Biochemist: Which surface does the binder cover on this CheW-like domain-containing protein from Eubacteriales?

The target: MADKQYIIFKLNDEKFAANINHIASITEYASITPLPNGPAYVDGLLNLRGDIIPVVNLKKRFNLAEQRMNQKRILIARKGEMQIGFLVDDASQSMTVDTADILPPPKIAIKRDNAYISEVCVHKGELIIVIDLDRVLSDEEIDELTGF

The starting binder, a 76-residue minibinder: NQYDKEVQEIKKEVIKLVKKVKRAKKSGEYDKEEFIKEIEKIRDKLYELYEEKGLFFLKPAAIFLEAILKAVKEAQ

Co-folded model of the target and the binder:
């Protein structure tokens, strides 16, 4: 059994994680061109070395209040042929989990509004929710972003 | 907030439950009826606190327990 590696990120004060295989790169916050008629949870477009990438603000996507603007990072993920950036407060740590210890939820328990929950882990005495970045946006929400 | 006494207590209960699930998965030995009751109790408490306090963490945790509960109920 191989180990899985996750990037630990924060939304406000809470730790979450994402599978490193879903993350193409992690970049520092940079100028984002606003998208006035785009979805409320999209902060705008990032130009990353010529690639134009929509940036999803995860706190807005999950209806979280903004508590503090600390170290901002953008997790660059690929969904199909599209790149999507996920704005988070911090992304400087990682964790490794033995695959034998992973308890994924059954597929039939996943509903549309919670499809992004991959698993829940205990790491260093803390409860960490693993988010599947491929499932944060529904197919309908992805289609809305491709029209920009 | 995340430092609320009730929130800290339920986080500890979920951590304890996750450890029990991991042990049951490895050993294959567990009391199915007792396990179901414990999962349901913690899941209901998580939903209750989510409705009361609105903390984002509480709902995904409850949903995760729903998934485990379904798997345990369907196991023979």
């Amino acid at each position: 059994m191989a180990d899985k590696q996750y990037i630990i990120f924060k939304l406000n004060d809470e730790k979450f994680a994402a599978n490193i295989n879903h993350i193409a790169s992690i970049t520092e916050y940079a100028s984002i061109t606003p998208l006035p008629n785009g979805p409320a949870y999209v902060d705008g477009l990032l130009n990353l070395r010529g690639d134009i990438i929509p940036v999803v603000n995860l706190k807005k996507r999950f209806n979280l209040a903004e508590q503090r603007m600390n170290q901002k990072r953008i997790l660059i993920a690929r969904k199909g042929e599209m790149q999507i950036g996920f704005l988070v407060d911090d992304a400087s740590q990682s964790m490794t989990v033995d695959t034998a210890d992973i308890l994924p939820p059954p597929k039939i328990a996943i509903k549309r509004d919670n499809a992004y929950i991959s698993e829940v882990c205990v790491h260093k005495g803390e409860l960490i929710i693993v988010i599947d970045l491929d499932r944060v946006l529904s197919d309908e929400e992805i289609d809305e972003l491709t029209g920009f | 907030n995340q430092y609320d006494k009730e929130v800290q207590e339920i986080k500890k209960e979920v951590i304890k439950l996750v450890k029990k699930v991991k042990r049951a998965k490895k050993s294959g030995e567990y009391d199915k009826e007792e396990f179901i009751k414990e999962i349901e109790k913690i899941r209901d408490k998580l939903y209750e606190l989510y409705e009361e306090k609105g903390l984002f963490f509480l709902k995904p945790a409850a949903i995760f327990l729903e998934a485990i509960l379904k798997a345990v109920k369907e196991a023979q």

Structural biologist: Its first and third helices lie across largely hydrophobic strands and neighbouring loops. All structures and effects here come from computational prediction, not measurement.

Biochemist: Would V21I hurt binding?

Structural biologist: No, it should help, actually. V21, in the binder's first helix, touches target L103, while I21 has no steady contact in this model. Binder F56 and F57 gain backbone hydrogen bonds to target E14, although binder K11 loses its salt bridge there. The benefit may be indirect. V21I enters the parent sequence, our best design so far and the basis for each comparison.

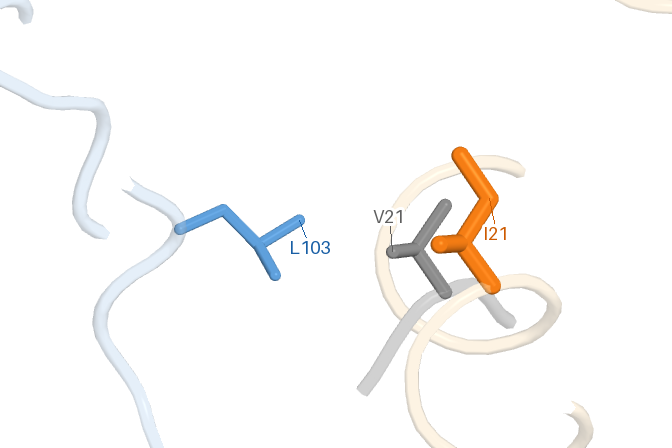
V21I near target L103, with the old side chain gray, the new one orange and target residues blue. In every panel, a dashed line is a polar contact in that particular model; the description keeps to bonds found in a majority of the models.

Biochemist: Briefly: K25N+P60L and binding?

Structural biologist: A large predicted improvement, and both are kept. Position 25 makes no steady contact either way. In the third helix, P60 touches target I117, whereas L60 reaches F16, Y116, I117 and I129. Leucine plausibly fills this hydrophobic pocket and suits a helix better, though the replacements aren't separated here.

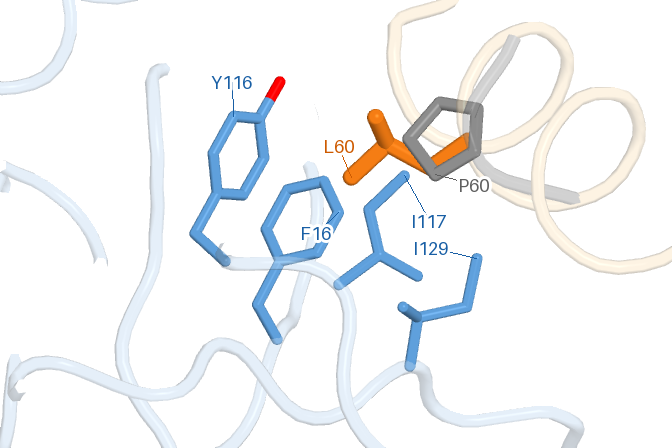
P60L with target F16, Y116, I117 and I129.

Biochemist: True or false: N1S would outperform the parent sequence.

Structural biologist: False, the two should tie. Neither residue at the binder's tip holds on to the target, so N1 stays.

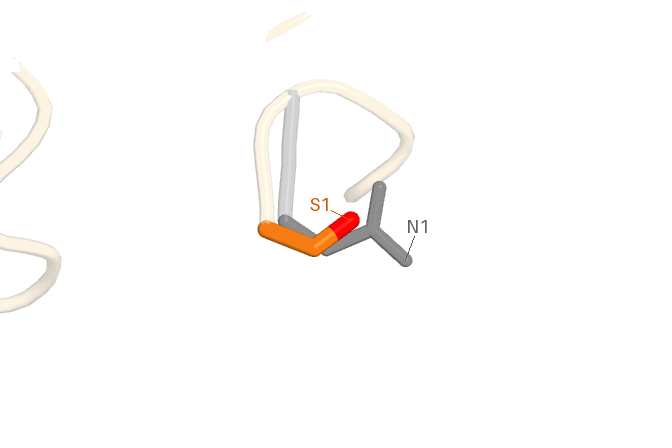
N1S, with no target residue close enough to draw.

Biochemist: Would L60I+A61L+F64Y weaken binding?

Structural biologist: Yes, it's predicted to. In the third helix, I60 loses leucine's contact with target F16, perhaps because it branches closer to the backbone. L61 adds contact with target L127 and I129. Y64 hydrogen-bonds to the backbone of target P104 but loses phenylalanine's contact with P105. No single replacement can be blamed.

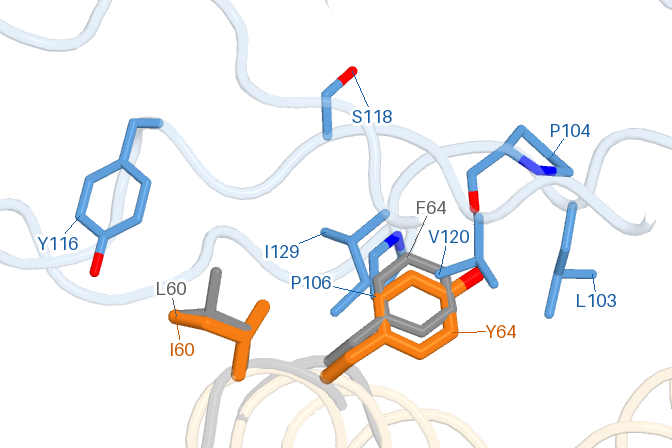
F64Y and L60I with target L103, P104, P106, Y116, V120 and I129.

Biochemist: And I21V+F35L+L60P?

Structural biologist: Predicted binding suffers badly. The complex can't be modelled reliably, so there are no new contacts to read. Binder F35, in the second helix, has no steady target contact to lose, but the other two replacements undo earlier changes, giving up I21 against target L103 and L60 in its pocket.

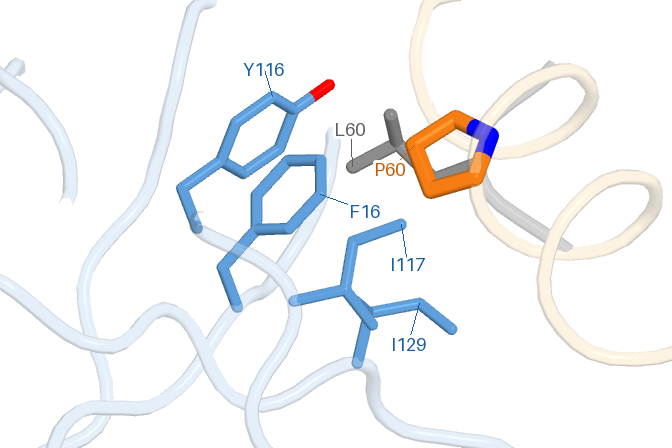
L60P with target F16, Y116, I117 and I129.

Biochemist: True or false: L55V+A67S+K70R would beat the parent sequence.

Structural biologist: False, it's expected to underperform. Shortening binder loop residue L55 leaves it only grazing target E14. In the third helix, polar S67 loses alanine's contact with target I110, and R70 sits against target K111, positive beside positive. Any of these could contribute.

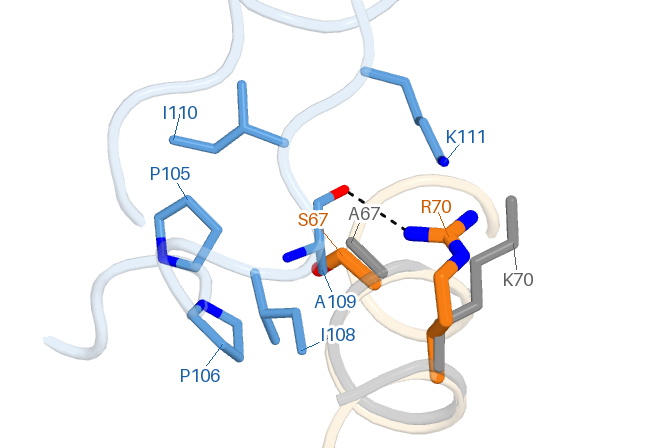
K70R and A67S with target P105, P106, I108, I110 and K111.

Biochemist: Would F57K+L60A+F64Y hurt?

Structural biologist: Yes, severely, by the prediction. Binder K57 loses phenylalanine's contact with target F16, and small A60 retains only I129 of the four pocket residues. K57 and Y64 add hydrogen bonds to the target's backbone, but these apparently can't make up for the lost hydrophobic contact.

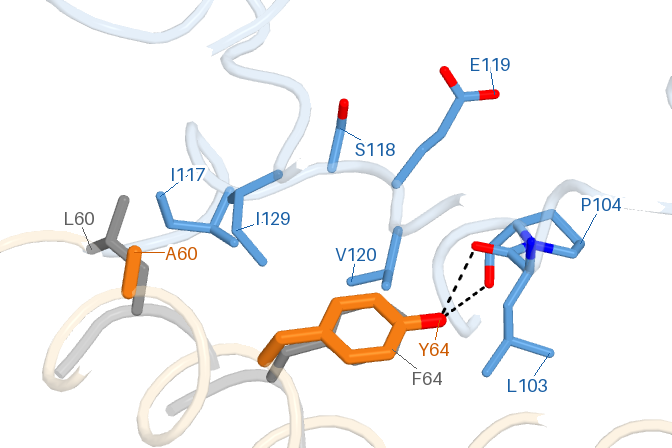
F64Y and L60A with target L103, P104, I117, V120 and I129.

Biochemist: Briefly: I36A?

Structural biologist: No predicted effect. This second-helix position has no steady target contact with either side chain. The parent sequence stands.

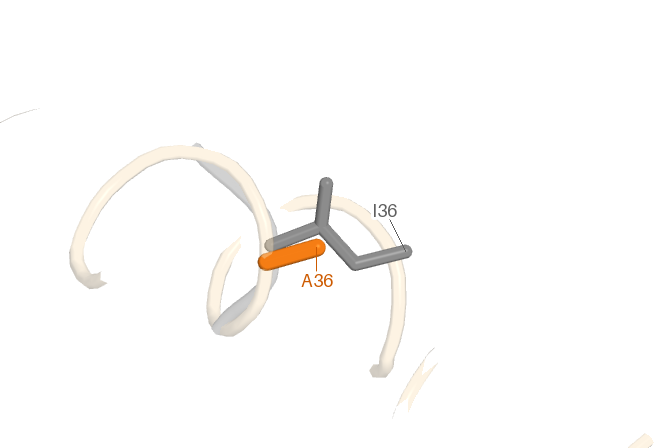
I36A, with no target residue near enough to show.

Biochemist: True or false: F57I+K70E would come out ahead.

Structural biologist: False, a tie is expected, so neither is kept at this step. Binder I57 preserves the backbone bond to target E14 and the contact with F16, and adds L127 and I129. Position 70 just brushes target I108 with either charge.

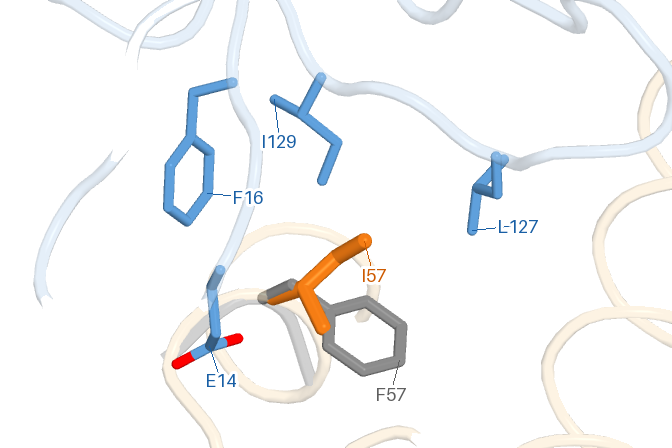
F57I with target E14, F16, L127 and I129.

Biochemist: Would F57Y+I63V harm binding?

Structural biologist: Yes, it's predicted to. Binder Y57 trades target F16 for L127 and I129, bringing a hydroxyl to a greasy patch. V63, further along the third helix, still touches target N114 and I117, but with less bulk. Either could be responsible.

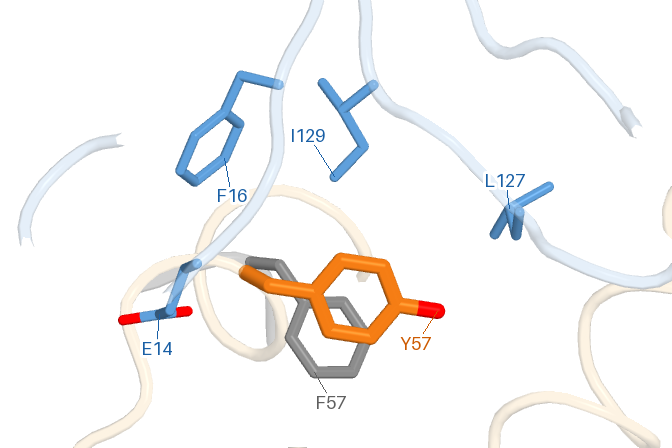
F57Y with target E14, F16, L127 and I129.

Biochemist: What about V18Y?

Structural biologist: It impairs predicted binding. V18, in the first helix, rests on target L103. Tyrosine adds contact with target I102 and V122 and hydrogen bonds to the backbone of D101 and I102. However, binder I21 loses target L103, and binder K22 loses its backbone bond to I102. The large ring seems to displace its neighbours.

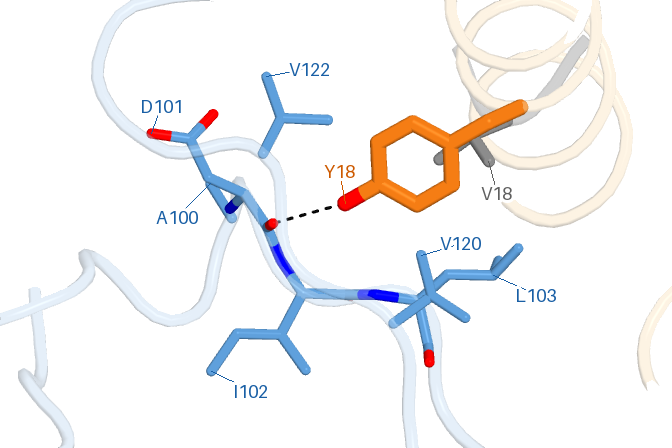
V18Y with target D101, I102, L103 and V122.

Biochemist: True or false: Q2N+F57K would outperform the parent sequence.

Structural biologist: False, it should bind less well. Binder N2 keeps the hydrogen bond to target D13's backbone, and K57 keeps E14 and F16, while binder F56 loses target L11. The contacts explain little, though a charge beside hydrophobic residues may be costly.

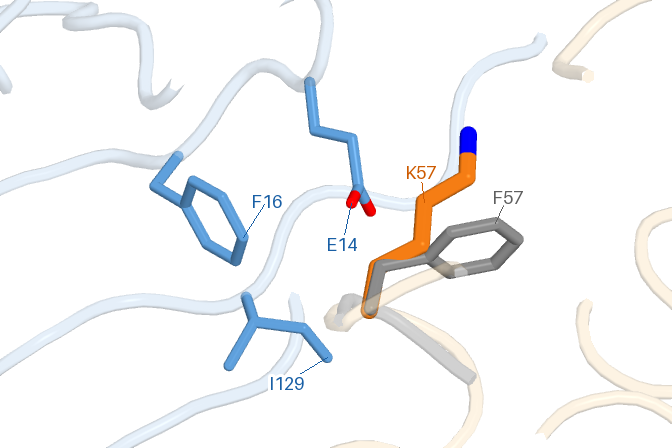
F57K with target E14, F16 and I129.

Biochemist: Would F57I alone hurt?

Structural biologist: No, likely no real effect. Isoleucine again touches target F16, L127 and I129, so an aromatic ring seems unnecessary here. The parent sequence is unchanged.

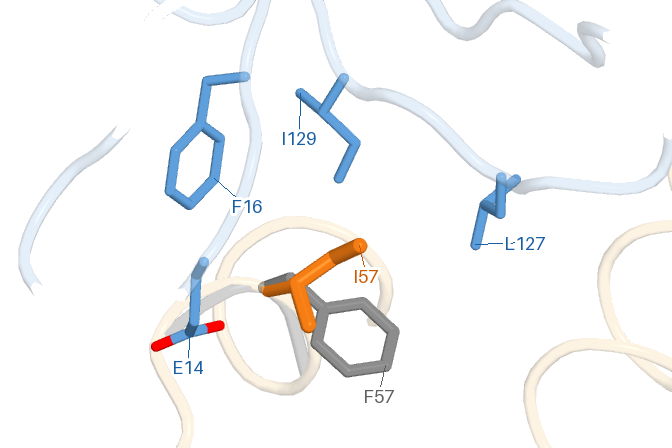
F57I with target E14, F16, L127 and I129.

Biochemist: Briefly: K19Y+F57I+K70E?

Structural biologist: It improves predicted binding, and all three join the parent sequence. K19, in the first helix, has no steady contact, whereas Y19 hydrogen-bonds to target D101 and lies against V122. Binder I57 sits as before, and E70 settles on target I108. Since F57I+K70E only tied, the gain points to tyrosine, whose ring and hydroxyl suit this mixed nonpolar and acidic spot.

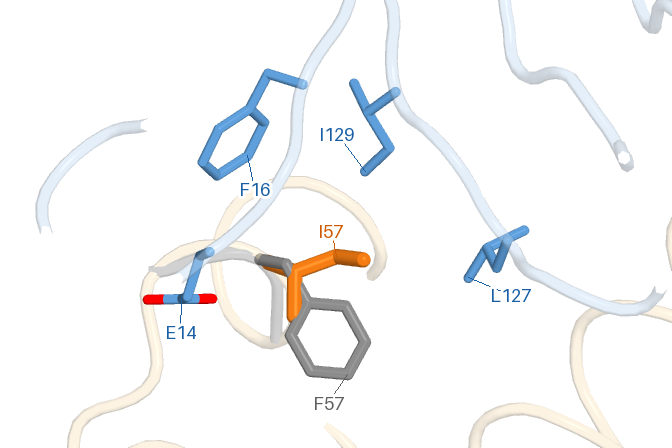
F57I with target E14, F16, L127 and I129.

Biochemist: True or false: Q2N+E48A+L60P would do better.

Structural biologist: False, it's predicted to do far worse. Binder N2 loses its bond to target D13, and position 48, in the second helix, has no steady contact either way. P60 keeps only target I117. The emptied pocket is the likeliest cause, as every large decline so far puts proline or alanine there.

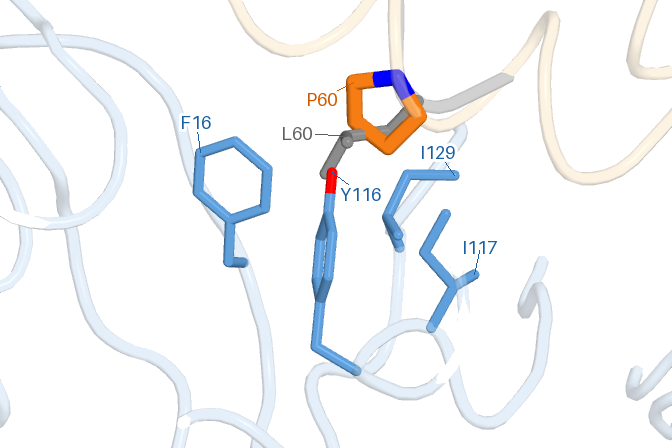
L60P with target F16, Y116, I117 and I129.

Biochemist: Would K12Q hurt?

Structural biologist: No, likely no real effect. Q12, in the first helix, gains a hydrogen bond to target G125's backbone, where lysine has no steady contact. An exposed bond may gain little over one to water. K12 stays.

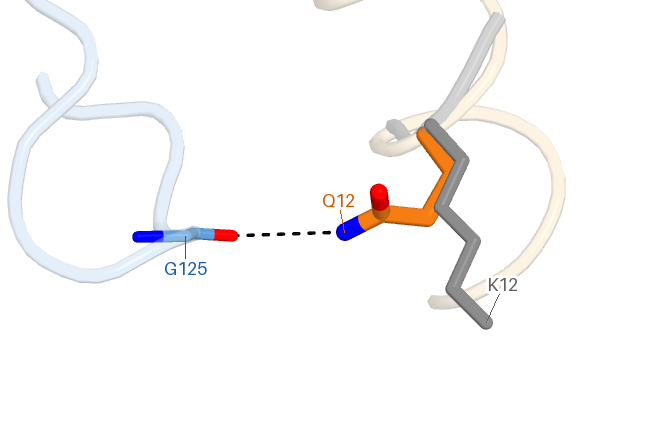
K12Q with target G125.

Biochemist: Briefly: L60F+A71F+E74Q?

Structural biologist: Predicted binding drops. F60 extends to target F62 and L64, but binder F56 loses target F62 and Y116, and binder I57 loses F16, which suggests crowding. Near the third helix's end, F71 adds target P106, while Q74 largely lets go of I108. Their separate effects are unknown.

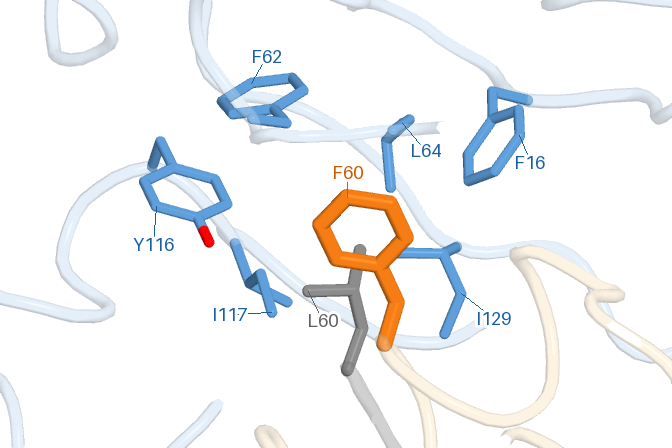
L60F with target F16, F62, L64, Y116, I117 and I129.

Biochemist: True or false: E66Q would outperform the parent sequence.

Structural biologist: False, they should tie. This third-helix position has no steady target contact, charged or neutral, and E66 stays.

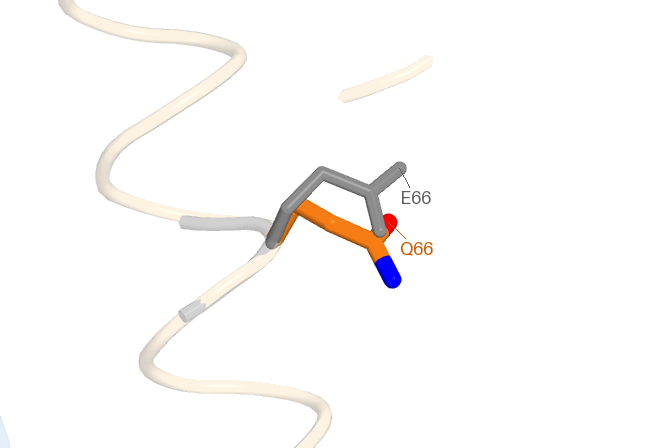
E66Q, with no target residue close enough to draw.

Biochemist: Which design is best overall?

Structural biologist: The one carrying K19Y+V21I+K25N+F57I+P60L+K70E. It is predicted to bind far better than the start, with a confidently modelled interface.

Its sequence: NQYDKEVQEIKKEVIKLVYKIKRANKSGEYDKEEFIKEIEKIRDKLYELYEEKGLFILKLAAIFLEAILEAVKEAQ

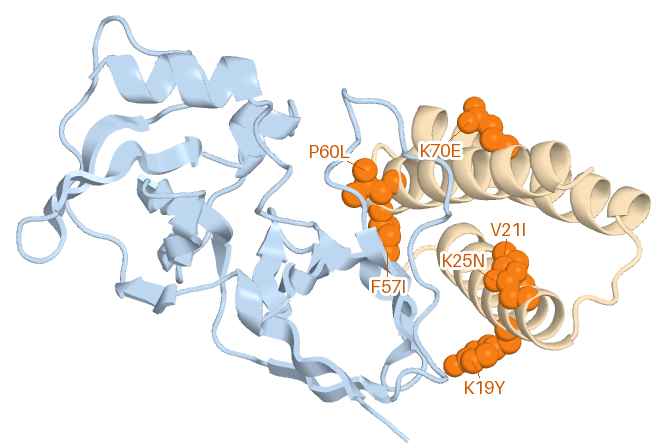
The final complex, with the target pale blue, the binder pale orange and side chains that differ from the start as orange spheres.

Biochemist: So what does this target want from a binder?

Structural biologist: The predictions favor a closely fitted hydrophobic third helix. Leucine at binder position 60 fills the pocket of target F16, Y116, I117 and I129. Beside it, binder F56 and either isoleucine or phenylalanine at 57 cover target F16 and bond through their backbones to E14. Binder I63 rests on target I117, and binder F64 spans target L103, P105 and V120. In the first helix, the predictions favor compact V18 and I21 against target L103, and Y19 reaching target D101 and V122.

They disfavor tyrosine at binder position 18. From combined replacements, they also argue against proline or alanine at 60 and, more tentatively, isoleucine or phenylalanine there, lysine or tyrosine at 57, tyrosine at 64, and arginine at 70 beside target K111. Extra contacts or hydrogen bonds alone don't ensure better predicted binding, especially when they displace a neighbour.